# Shaping a minibinder for an MpsC domain protein

The target is the Na+-translocating membrane potential-generating system MpsC domain-containing protein of a Bacillota bacterium, possibly just one domain of it.

Target sequence: MKFGVMEGRSMYQREIGHIIVQILKSATGKGPSFVRVSLSENILIVDIKGALTAMERTLLKDSIGNLGLIRIIRKKIMESAMNEFVNQLQEVTHIADLNVNRCNIEIDYENDRLIMIFICNQFLPE

Starting minibinder, 78 residues: MSIVEKLLEKLKEALENGDSNDKIKYYVRKIAVEVEDLGNIEAFENAEQLINIPLESLEREDVVKLVKAFIKVVEEEL

Co-folded model of the target and the binder:
């Protein structure tokens, strides 16, 4: 038995994960080993493992103070890809005026984890 | 001296001379081609990342940190 609404929400999360993987691979040369997408109201949380590059790990070995630089770099990469991401989100969700108002990136460097938080302009279908 | 080692020397000189971000990326792109041809996936991935960073939006000291970290990655793969 299919849940039409549940299948659509489940399908959105998987498709959004694929979009993020492709953007990261295109921007950094390195695809992550694990991506989990959580969707609630207008908030999209993307939990990513294995995304830190050797260059980024080298910066952190030199100084933990470089964590801020890595966050800035990752945010600038996502801002550069934001139009592509939004276009693909619109296609997957079928919401033509969907947009992203804010993108925040947090780094759990000890666990090689990158957490992206997207605040959308409207509620996303669950 | 290998082609990659010569290019790394040119990249180090570009940093020391305060050369433009475009010239820095020129050498990084040259290194990317050579490390890809050698099958050095990790060095190639990091070169691609550095090429895609909008260096003009960063302070110069941050650009220098990034490029030095990239050089270390490539040198460790030699």
């Amino acid at each position: 038995m299919k849940f039409g609404v549940m299948e659509g929400r489940s399908m959105y999360q998987r498709e959004i994960g694929h979009i993020i993987v492709q953007i990261l691979k295109s921007a950094t040369g390195k695809g992550p080993s694990f991506v989990r997408v959580s969707l609630s109201e207008n908030i999209l949380i993307v939990d990513i493992k294995g995304a830190l590059t050797a260059m980024e790990r080298t910066l952190l070995k030199d100084s933990i103070g470089n964590l801020g630089l890595i966050r800035i770099i990752r945010k600038k990469i996502m801002e550069s890809a934001m139009n592509e991401f939004v276009n693909q989100l619109q296609e997957v969700t079928h919401i033509a005026d969907l947009n992203v108002n804010r993108c925040n990136i947090e780094i759990d460097y000890e666990n090689d984890r990158l957490i992206m938080i997207f605040i959308c302009n409207q509620f996303l279908p669950e | 001296m290998s082609i990659v080692e010569k290019l790394l020397e040119k990249l180090k000189e570009a940093l020391e001379n305060g050369d433009s971000n475009d010239k820095i990326k020129y050498y990084v792109r040259k290194i990317a081609v050579e490390v890809e041809d050698l099958g050095n996936i990790e060095a190639f991935e990091n070169a691609e990342q550095l090429i895609n960073i909008p260096l003009e939006s960063l302070e110069r000291e941050d650009v220098v940190k990034l490029v030095k970290a990239f050089i270390k990655v490539v040198e460790e793969e030699l």

The site on the target has three parts: a helix end and loop from Ser26 to Lys30, a stretch from Thr53 to Asp62, and a helical face from Asn66 to Ser80. The binder meets them with helix 3, helix 4 and the loop between the two. Every structure and binding outcome here is computed, and none is measured. Each candidate is compared with the incumbent, the best design so far.

## Binder helix 4 and the early part of helix 3

Binder Ala69, in helix 4, rests against target Thr58 and Leu59. What happens with Ala69Glu?

Result: Predicted affinity is much lower. The glutamate keeps Leu59 but loses Thr58, and several helix 3 contacts rearrange. It also lies close to target Asp62, so repulsion between the two acids, perhaps with crowding, is the likely cause.

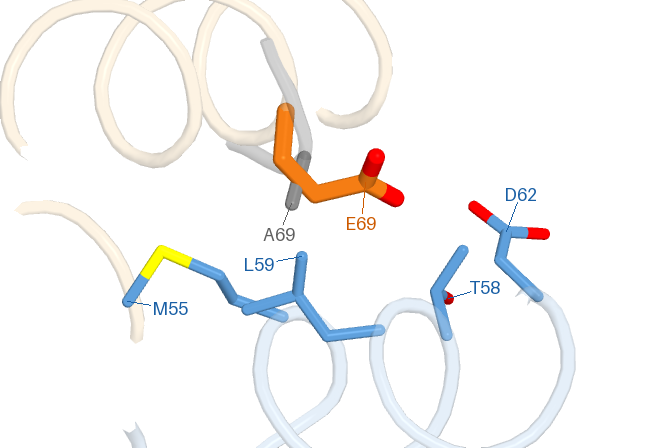
Ala69Glu near target Met55, Thr58, Leu59 and Asp62, with the old side chain gray, the new one orange and target residues blue. Only one of the repeated predictions is pictured each time, with dashes for its possible hydrogen bonds; a bond that most other predictions lack is treated as absent in the text.

Binder Phe44, in helix 3, has no steady contact with the target. Does the larger ring of Phe44Trp matter?

Result: The calculation has no real preference. Tryptophan reaches target Gly29, but that touch appears to add little.

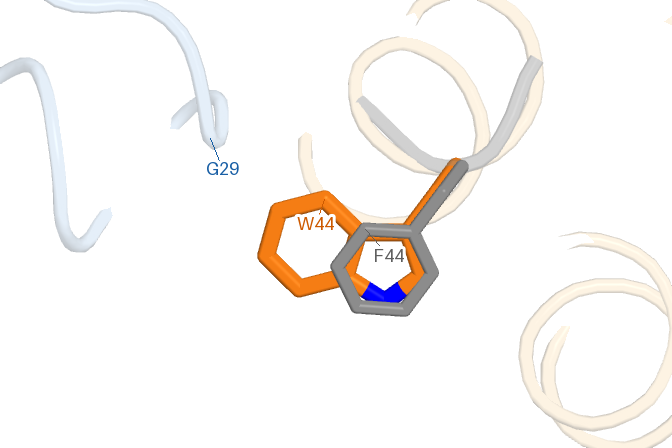
Phe44Trp beside target Gly29.

Binder Glu42, also in helix 3, lies against target Ala54 and forms a salt bridge with Arg57. What follows when Glu42Lys reverses the charge?

Result: Predicted affinity hardly moves. Lysine keeps the Ala54 contact and gives up the bridge, which may be worth little because water competes for exposed charges.

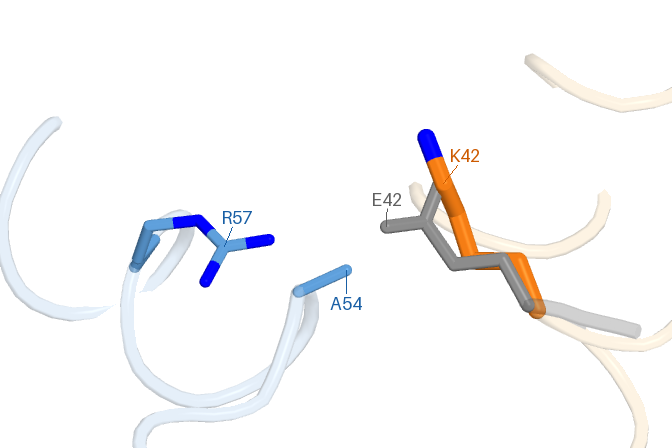
Glu42Lys with target Ala54 and Arg57.

## Facing target Met55, and along binder helix 4

Binder Leu50, in helix 3, only grazes target Met55. How does Leu50Tyr fare?

Result: This candidate is disfavored by the calculation. Tyrosine touches target Thr28, Met55, Glu56, Ile73 and Ile77 and hydrogen-bonds to Glu56. But the binder shifts, and its Glu42 and Glu45 lose contacts. The new interactions seem to come at the expense of the overall fit.

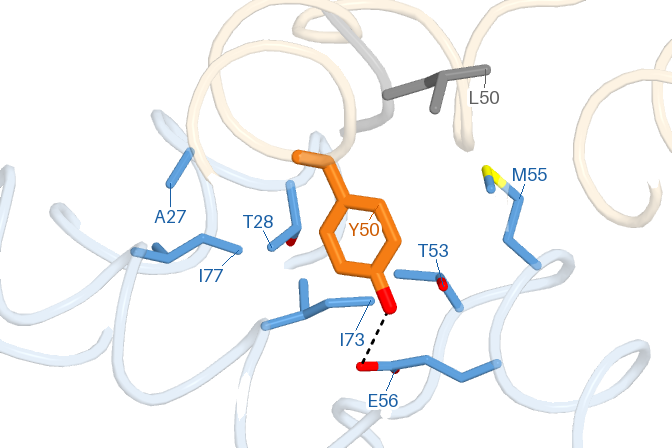
Leu50Tyr among target Ala27, Thr28, Thr53, Met55, Glu56, Ile73 and Ile77.

What if the same lightly engaged leucine becomes a ring with no hydroxyl, through Leu50Phe?

Result: Predicted affinity stays about level. Phenylalanine also just brushes target Met55, while binder Leu58 loses touch with target Lys76. The comparison suggests that tyrosine's trouble comes from its hydroxyl more than its ring.

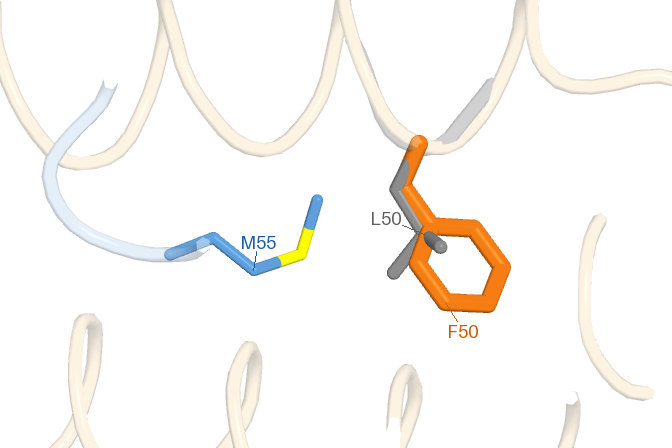
Leu50Phe next to target Met55.

Binder Val63, in helix 4, makes no lasting target contact. What does one more carbon do in Val63Ile?

Result: The calculation treats the two much alike, probably because isoleucine does not engage the target either.

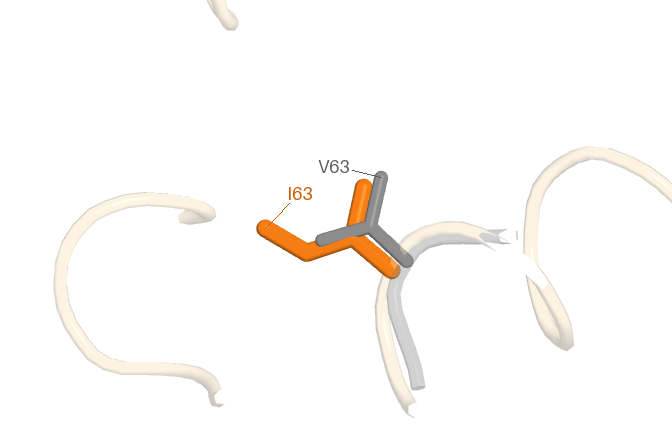
Val63Ile, with no target residue near enough to draw.

Binder Phe70, further along helix 4, skims target Met55. Does adding a hydroxyl with Phe70Tyr make a difference?

Result: There is little change in predicted affinity. The ring remains at the margin of Met55, and a new contact between binder Leu66 and target Leu69 brings no evident benefit. The starting design is still the incumbent.

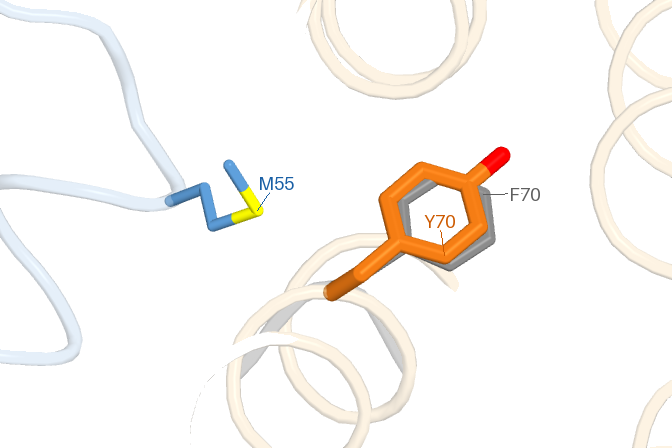
Phe70Tyr near target Met55.

## Binder helix 3 between the target's loop and helices

Binder Glu48 makes only glancing contact with target Ala27 and Gly29. What comes of Glu48Thr?

Result: Predicted affinity is higher, and this candidate becomes the incumbent. Threonine settles against target Thr28 and Gly29. A short, branched, uncharged side chain plausibly fits this turn better than a long, flexible acid.

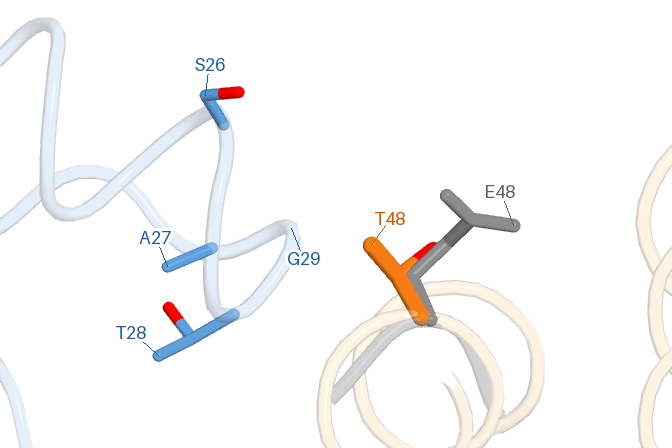
Glu48Thr beside target Ser26, Ala27, Thr28 and Gly29.

Binder Gln49 contacts target Thr28, Thr53 and Met55, with hydrogen bonds to Thr53 and Glu56. With that glutamate nearby, how does Gln49Arg do?

Result: The calculation strongly disfavors it. Arginine forms a salt bridge with Glu56, but loses the Met55 contact and the Thr53 hydrogen bond, and comes close to target Arg74. Confining a positive charge beside another probably costs more than the bridge returns.

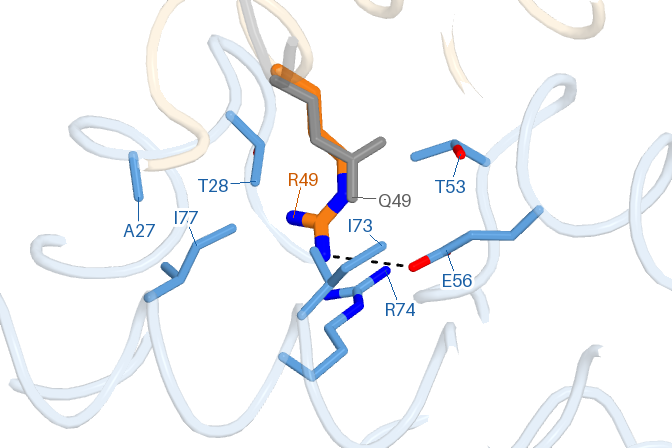
Gln49Arg among target Ala27, Thr28, Thr53, Glu56, Ile73, Arg74 and Ile77.

Binder Asn52 sits against target Ala27 and hydrogen-bonds to the backbone of Ser26 and Ala27. What is the effect of the similarly sized but nonpolar Asn52Leu?

Result: Lower affinity is predicted. Leucine still touches Ala27, but both hydrogen bonds go, as does the contact of binder Thr48 with target Thr28. Backbone groups at a helix end often need polar partners, which likely explains the preference for asparagine.

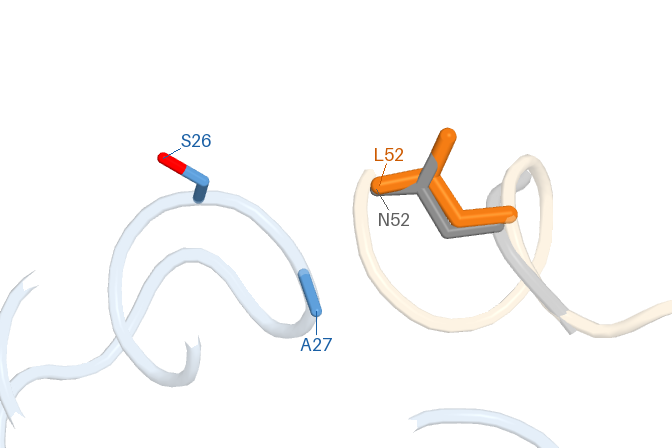
Asn52Leu with target Ser26 and Ala27.

Back at binder Gln49, the amide is hydrogen-bonded to target Thr53 and Glu56. What happens when Gln49Met removes it?

Result: The mutation is favored by the calculation and joins Thr48 in the incumbent. Methionine gives up the hydrogen bonds, keeps target Thr28, Thr53 and Met55, and also packs against Glu56 and Ile77. Taken with the arginine candidate, this suggests a pocket that prefers a flexible, nonpolar occupant.

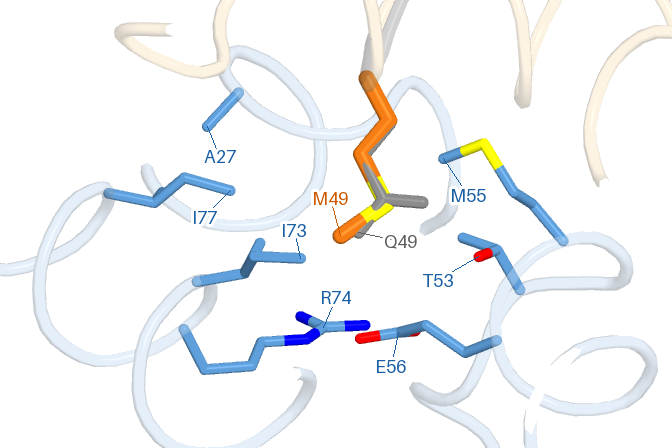
Gln49Met among target Ala27, Thr53, Met55, Glu56, Ile73, Arg74 and Ile77.

In this incumbent, binder Asn46 touches target Met55 and hydrogen-bonds to the backbone of Ala54 and Met55. What does shortening it with Asn46Ser do?

Result: Predicted affinity rises, so Ser46 is carried forward with Thr48 and Met49. Serine retains the Met55 contact and backbone bond but drops the bond to Ala54. Binder Met49 and Leu58 now reach target Ile73, and binder Leu50 meets Met55, although binder Val73 loses it. The smaller residue may let its neighbors seat more closely.

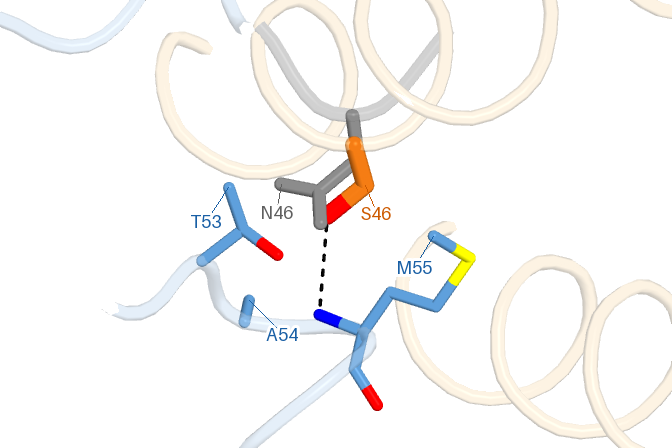
Asn46Ser with target Thr53, Ala54 and Met55.

## Across binder helices 3, 4 and 1

Binder Leu50 now lies against target Met55. How does Leu50Trp compare?

Result: The calculation rates it about even with the incumbent. Tryptophan touches Met55 and finds no other partner. Like the phenylalanine candidate, it argues that bulk alone neither helps nor harms here.

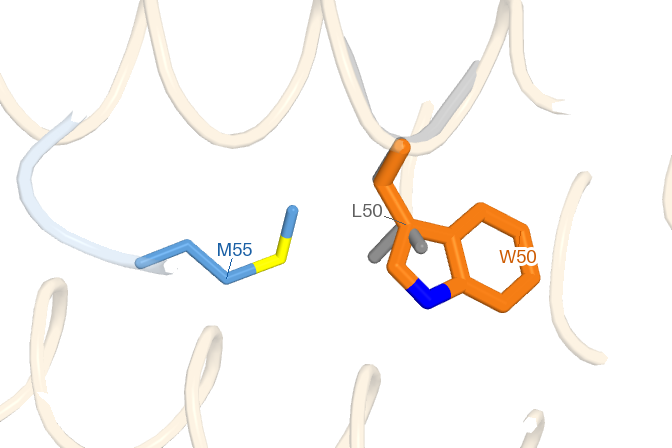
Leu50Trp against target Met55.

Binder Glu45, in helix 3, lies along target Gly29 and Lys30. What does Glu45His change?

Result: Predicted affinity is essentially the same. Histidine keeps both contacts and adds a hydrogen bond to the Gly29 backbone, while binder Thr48 loses its contact with Gly29. The gain and loss may cancel.

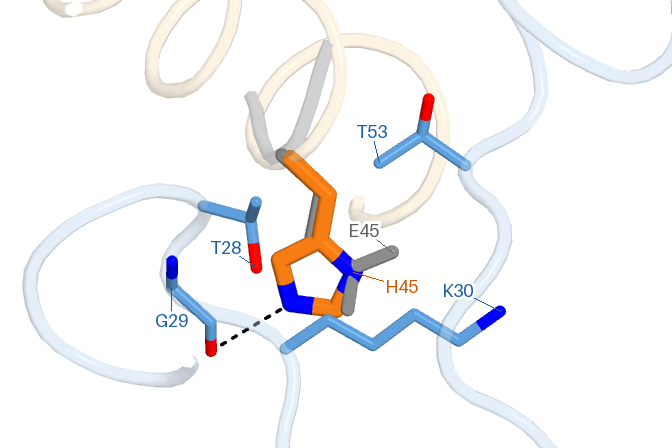
Glu45His near target Thr28, Gly29, Lys30 and Thr53.

Binder Asp62, in helix 4, touches target Leu69. What about setting an aromatic ring there with Asp62Tyr?

Result: It is neither favored nor disfavored by the calculation. Tyrosine touches the same leucine, and binder Leu58 slips off target Ile73. The ring seems to bring no net gain in packing.

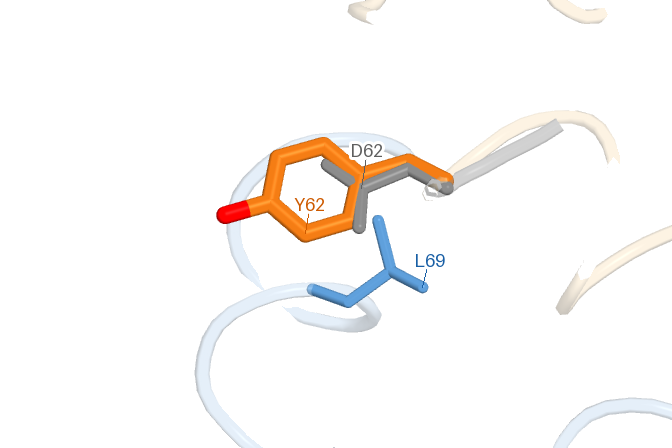
Asp62Tyr beside target Leu69.

Binder Lys6, in helix 1, has no steady target contact. Does removing its charge with Lys6Gln register?

Result: No appreciable change in affinity is predicted, consistent with glutamine also staying clear of the target.

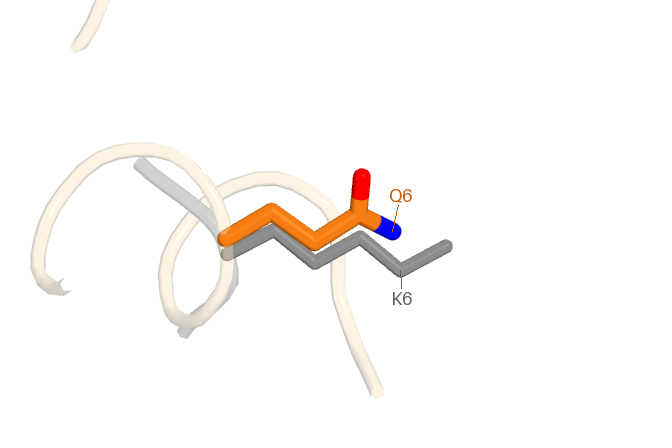
Lys6Gln, with no target residue close enough to show.

## The assembled interface

The best design overall is Asn46Ser/Glu48Thr/Gln49Met. Its predicted affinity is far higher than that of the starting design, and its interface is modelled with confidence.

Final sequence: MSIVEKLLEKLKEALENGDSNDKIKYYVRKIAVEVEDLGNIEAFESATMLINIPLESLEREDVVKLVKAFIKVVEEEL

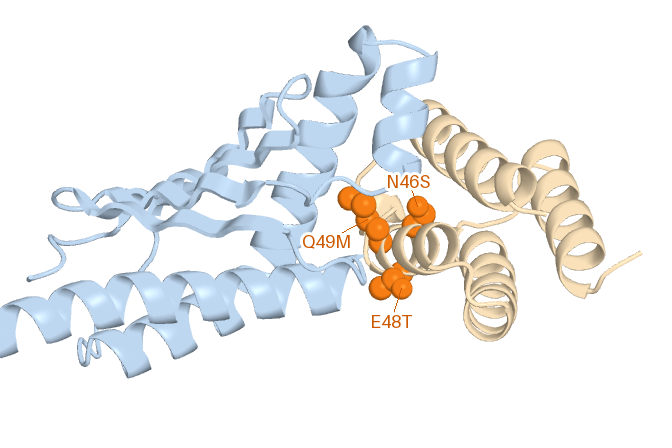
The final complex, with the target pale blue, the binder pale orange and the side chains that differ from the start as orange spheres.

What does this target want from a binder? The predictions favor a close-fitting, uncharged set of side chains on helix 3. Binder position 49 suits nonpolar methionine, which in the final model reaches target Thr28, Thr53, Met55, Glu56, Ile73, Arg74 and Ile77. Position 46 suits a small serine bonded to the target's Met55 backbone, and position 48 a compact threonine against target Thr28 and Gly29. Position 52 does better as asparagine than leucine, apparently to satisfy the backbone of target Ser26 and Ala27.

Binder Ile53, Leu58 and Leu66 add nonpolar contact around target Ile73, and binder Lys72 pairs with target Asp62, though no candidate tests these positions. Alanine at binder 69 is worth keeping against target Thr58 and Leu59. Binder positions 42, 45 and 62 tolerate the one replacement tried at each, and position 50 accepts leucine, phenylalanine or tryptophan.

The predictions argue against an acid at binder 69 near target Asp62, arginine at binder 49 near target Arg74, and tyrosine at binder 50, where extra contacts come with a displaced binder.